Interviewer: The target is the immunity protein Imm1 from Saccharothrix, or possibly one domain of it: MRFTAGWTVHLPDSHRDGGEVRTIATAADVDALVVELGKDASEVAWIHHADRPLIPAPFTGEPGPDHILNAGIAYGYGYLGYLDPDHDFHHPVGDPASPVYHSDSEEFDAGSGIPVETLTSALKEFLATAQRPTCVDWTPASP

The starting binder is a 63-residue minibinder: MYTEEEYQAVVRELVSEYIGPGIRPTPEELELAVEFLKENGLPRKSKRNARKIVRYLWQKLRR

The two are predicted to dock like this:
Amino acid sequence: MRFTAGWTVHLPDSHRDGGEVRTIATAADVDALVVELGKDASEVAWIHHADRPLIPAPFTGEPGPDHILNAGIAYGYGYLGYLDPDHDFHHPVGDPASPVYHSDSEEFDAGSGIPVETLTSALKEFLATAQRPTCVDWTPASP
Amino acid sequence: MYTEEEYQAVVRELVSEYIGPGIRPTPEELELAVEFLKENGLPRKSKRNARKIVRYLWQKLRR
């Protein structure tokens, strides 16, 4: 079982941002990913599980993932966004004090931030199951 | 208040700019995307806001 994670990294003293892609196959790979996402220069990751089916994407019709999993770290919190055929786009029910997180490619509702260790547990569960993690409660994301 | 044609033009522009030039919505995709804009307002042109429309379509079309 494995998933890929892709995210933007802002390179110091550079006119160009770098892109990072990792294949995650083990719990230790998740721990390493979380360390990378915790760096100030890292934007939100887009995560796709290899065991989930492909479906035609809107507009292009090209085969693409049947799910969205966003994972990021900001302000000392973990942020998640999840969508699949059985679940509309949701954020975790998190710490009410957690701020809105505006990443380069996604936005996460205020109050949706979770402890980073809980983010890690969610990603390990997703690796193992290819299903929406059950270790957090979920609420609909703002449009 | 925008007309139907005006909403459709916004959708086509967002798709062309942020999904790909030469990508044209199907009539069903256009209808759903316009529905999203009518319910949530016209977004600023951005990759993030184009993705919100894609998510909406994805939810509707899979059902």

Where do they meet?

Designer: All structures and binding effects here are computed, not measured. Several binder side chains surround the target's Phe59, on an exposed loop. The binder's third helix lies across the target's Pro58, Ile68 and Leu83, with its basic residues reaching the target's Asp88, Glu106 and Glu107.

Interviewer: What do S46T, I53V and V54E do together?

Designer: Predicted affinity is higher, so this mutant becomes the reference. The binder's Thr46, in a loop, makes no lasting contact. In the third helix, Val53 and Glu54 still touch the target's Phe59, though position 54 leaves the target's Pro58. The contacts don't explain the gain.

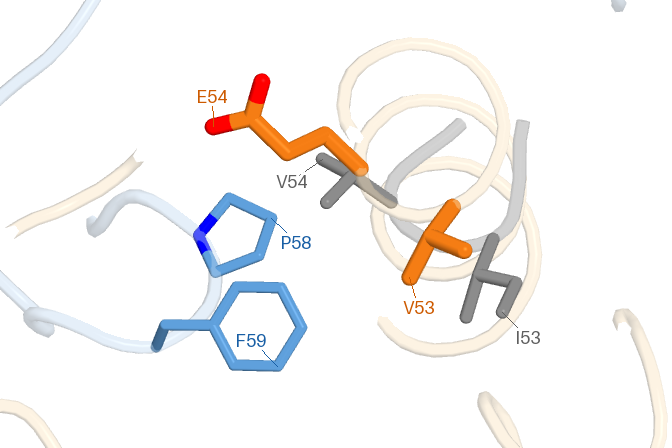
V54E and I53V beside the target's Pro58 and Phe59, with old side chains gray, new ones orange and target residues blue. Throughout, dashed lines are the polar contacts of just the one model drawn; the text follows the consensus of the predictions, so the two can differ.

Interviewer: And R24G with R55K?

Designer: Predicted affinity is far lower. Binder loop position 24 only grazes the target either way. Lys55 keeps arginine's contacts with the target's Ile68, Leu83, Phe89 and Glu106, but the binder's Arg62 loses its salt bridge to the target's Asp88. Glycine may loosen the loop, or lysine may fit less snugly.

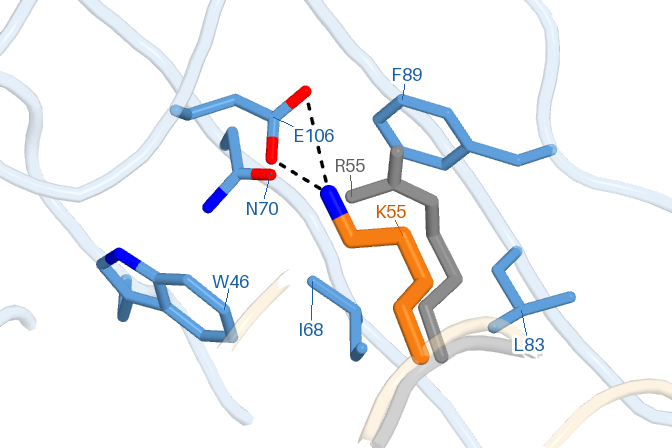
R55K among the target's Ile68, Leu83, Phe89 and Glu106.

Interviewer: What about E29V, K52S and Q59H?

Designer: Predicted affinity is much lower, and no reliable complex emerges. In the reference, the binder's Glu29, in the second helix, and Gln59 hydrogen-bond to the target backbone at Phe59 and Phe89, respectively, while its Lys52 pairs with the target's Glu107. Disturbing all these anchors may be too much.

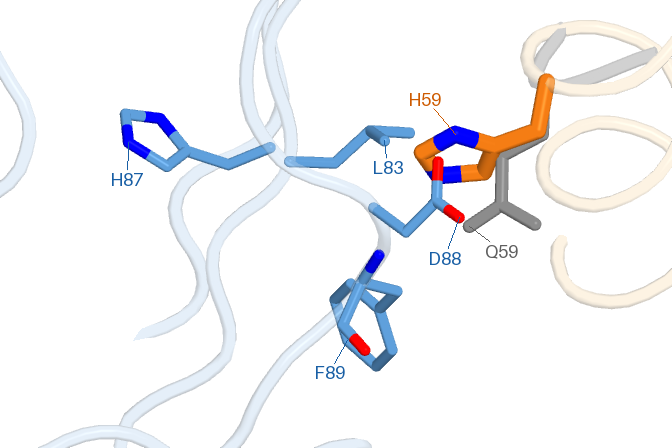
Q59H near the target's Leu83, Asp88 and Phe89, with the mutant overlaid on the reference pose.

Interviewer: How do Q59L and R62I fare?

Designer: They give lower predicted affinity. Both lie late in the binder's third helix and still pack against the target. But leucine cannot make glutamine's hydrogen bond to the target's Phe89, nor isoleucine the salt bridge to its Asp88. This patch seems to favor polar partners.

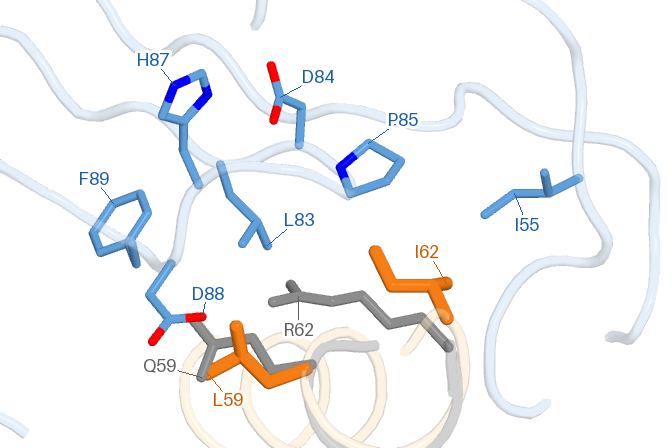
R62I and Q59L near the target's Pro85, Asp88 and Phe89.

Interviewer: Suppose we combine N40W, R48Y and E54L.

Designer: Predicted affinity is far lower, with no dependable binding pose. In the reference, the binder's Asn40 brushes the target's Pro143, and its Arg48 lies along the target's Ser103 to Glu107 loop. The new aromatic rings might crowd these spots, though no mutation is isolated.

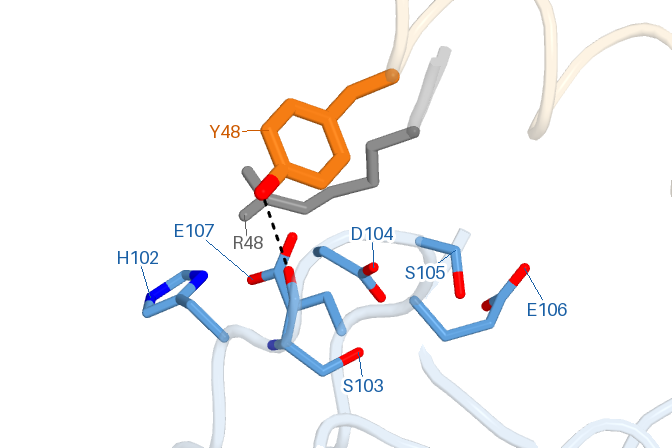
R48Y beside the target loop from His102 to Glu107.

Interviewer: And E29L with R48N?

Designer: Again predicted affinity is much lower and the placement uncertain. The binder's Leu29 cannot supply the side-chain hydrogen bond to the target's Phe59, and its short Asn48 may cover less of the acidic loop.

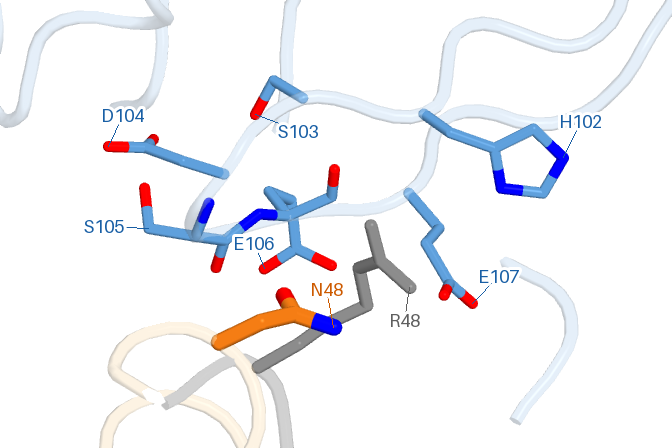
R48N near the target's Ser105, Glu106 and Glu107.

Interviewer: What happens with I19M, R48H and E54L?

Designer: This mutant has lower predicted affinity. The binder's Met19, in the first helix, and Leu54 both stay against the target's Phe59. Its His48 hydrogen-bonds to the target's Ser103, Asp104 and Glu107. These reasonable-looking contacts leave the drop unexplained.

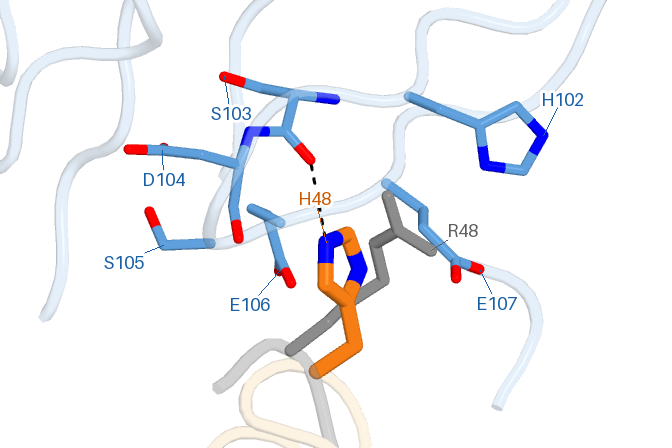
R48H facing the target's Ser103, Asp104 and Glu107.

Interviewer: How about L42R and R48L?

Designer: Predicted affinity is higher, and both carry into the new reference. The binder's Arg42 reaches from a loop to the target's Glu107 and Pro143, where leucine made no stable contact. Leu48 gives up the hydrogen bond to the target's Ser103 but rests against its Glu106 and Glu107, whose carbon stems can suit a nonpolar neighbor. The binder's Lys52 also gains a salt bridge to that Glu106.

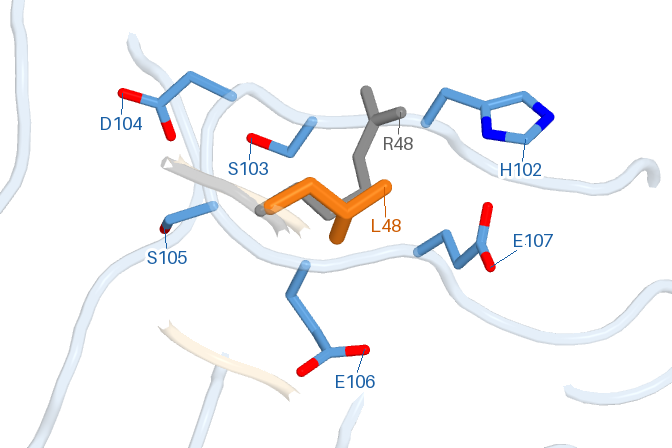
R48L alongside the target's Glu106 and Glu107.

Interviewer: What does R51N do alone?

Designer: Predicted affinity is about the same, so the binder keeps Arg51. Asparagine still touches the target's Trp46 and hydrogen-bonds to its Ser105 backbone, while the binder's Lys47 loses a salt bridge to the target's Asp104. The changes may offset each other.

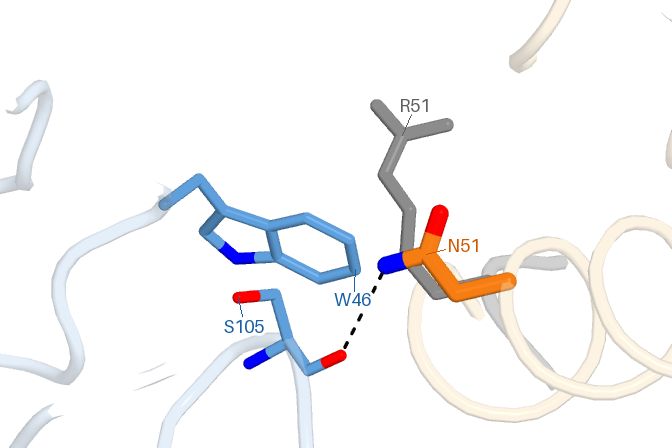
R51N next to the target's Trp46 and Ser105.

Interviewer: And E29M with E54R?

Designer: The pair gives far lower predicted affinity. The binder's Met29 packs against the target's Phe59 without the backbone hydrogen bond, and its Arg54 touches the target's Pro58 as glutamate did. Every Glu29 replacement so far fares badly, implicating that bond, although each comes with other mutations.

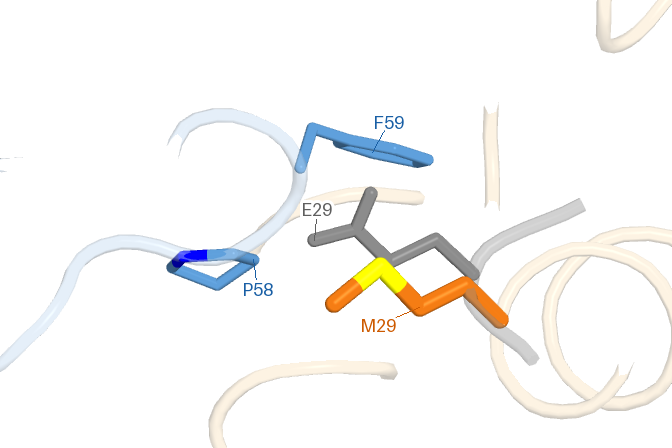
E29M beside the target's Pro58 and Phe59.

Interviewer: What about P25S and R62V?

Designer: Predicted affinity is lower. The binder's Ser25 still meets the target's Phe59, and its Val62 meets the target's Ile55, as their predecessors did. Losing proline may relax the binder's loop, and valine suits helices poorly, but the contacts settle neither idea.

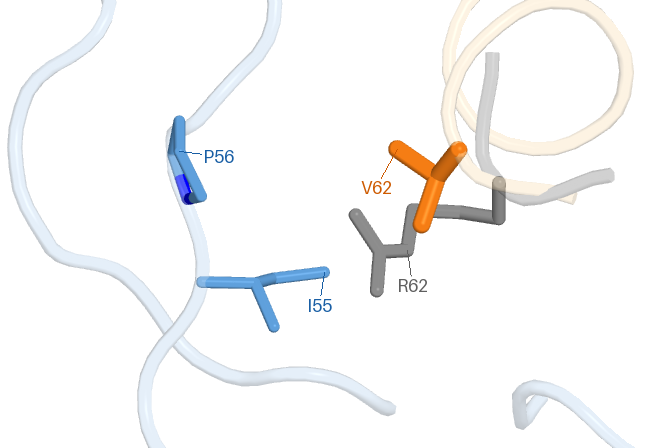
R62V near the target's Ile55 and Pro56.

Interviewer: And W58M?

Designer: Predicted affinity is higher, making this the reference. In the previous one, the binder's Trp58 touches the target's Pro58 and Leu83. Methionine keeps both and adds the target's His67 and Ile68. Its flexible chain probably follows this largely nonpolar surface better than a rigid ring.

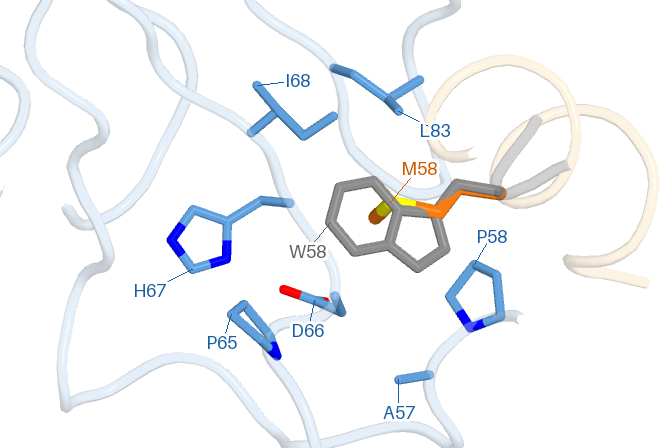
W58M among the target's Pro58, His67, Ile68 and Leu83.

Interviewer: What if R42L restores the leucine?

Designer: Predicted affinity is essentially unchanged, and the binder keeps Arg42. Leucine loses the links to the target's Glu107 and Pro143, while the binder's Lys52 picks up a hydrogen bond to that Pro143. This suggests R48L supplied most of the earlier pair's gain.

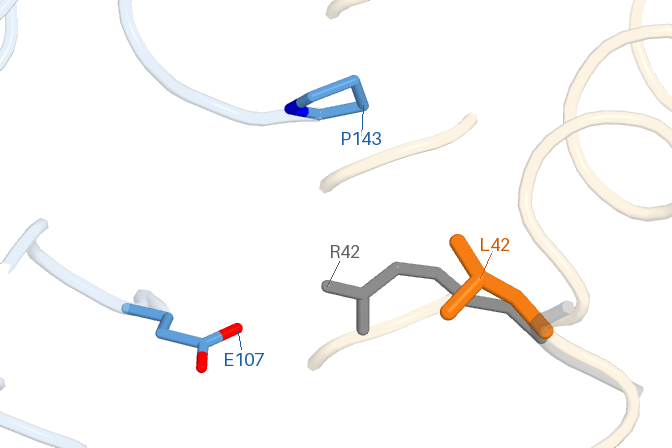
R42L near the target's Glu107 and Pro143.

Interviewer: How does L57Y fare?

Designer: Its predicted affinity is far lower, without a trustworthy pose. The binder's Leu57 sits against the target's Pro58 and Phe59, and a larger ring with a hydroxyl probably doesn't fit there.

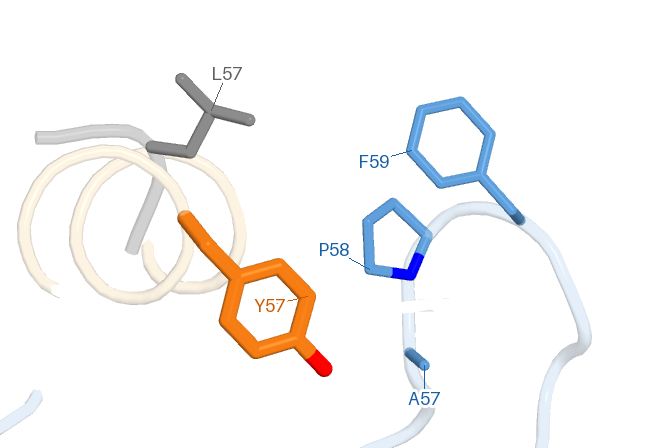
L57Y beside the target's Pro58 and Phe59.

Interviewer: And K47N?

Designer: Predicted affinity holds level, so the binder's Lys47 stays. Lysine, early in the third helix, pairs with the target's Asp104 and touches its Ser105, whereas asparagine scarcely reaches either. That salt bridge appears dispensable.

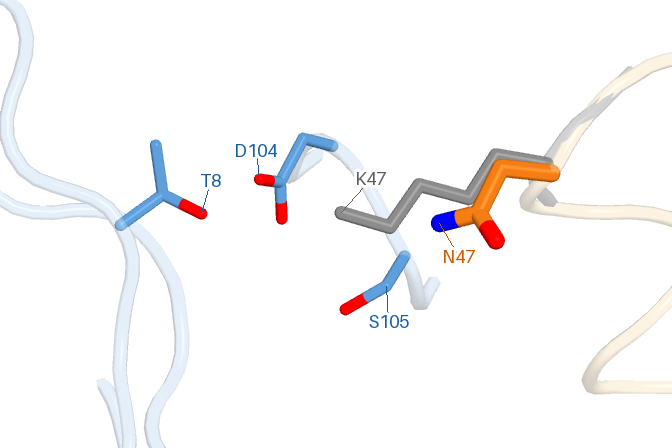
K47N near the target's Asp104 and Ser105.

Interviewer: What about K52Y, V53R and L57W?

Designer: Predicted affinity is much lower, and no convincing pose forms. The binder's Tyr52 cannot replace lysine's salt bridges to the target's Glu106 and Glu107. Its Arg53 and Trp57 put charge and bulk where compact side chains met the target's Phe59. Any could be responsible.

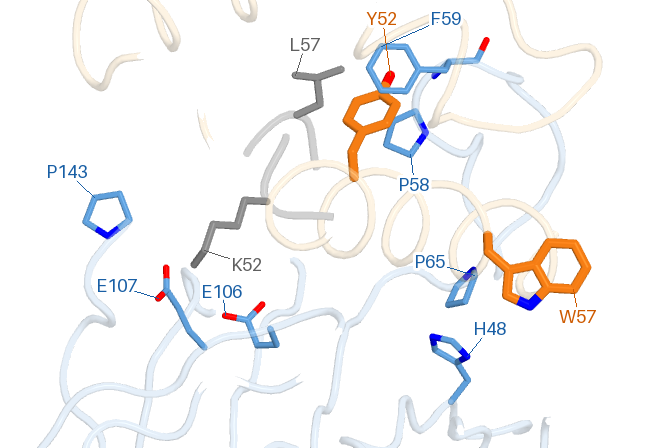
K52Y and L57W near the target's Pro58, Phe59, Glu106 and Glu107, with the mutant overlaid on the reference pose.

Interviewer: Which design comes out best?

Designer: The one carrying L42R, S46T, R48L, I53V, V54E and W58M, with far higher predicted affinity than the start: MYTEEEYQAVVRELVSEYIGPGIRPTPEELELAVEFLKENGRPRKTKLNARKVERYLMQKLRR

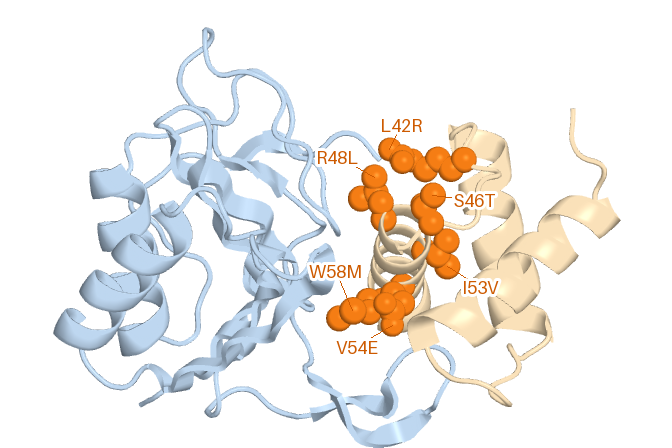
The final complex, with the target pale blue, the binder pale orange and mutated side chains as orange spheres.

Interviewer: What does this target want from a binder?

Designer: The predictions favor enclosing the target's Phe59 with the binder's Val15, Ile19, Ile23, Pro25, Val53 and Leu57, with Glu29 bonding to its backbone. They favor flexible methionine at binder position 58 and probably leucine at 48.

The target's acidic residues appear to suit the binder's Lys52, Arg55 and Arg62, with Gln59 supplying another backbone hydrogen bond, though this evidence comes from combined mutations. Binder positions 42, 47 and 51 can each lose their charge at little predicted cost. The predictions argue against aromatic rings at binder position 57 and, less directly, against replacing Glu29 or making positions 59 and 62 nonpolar.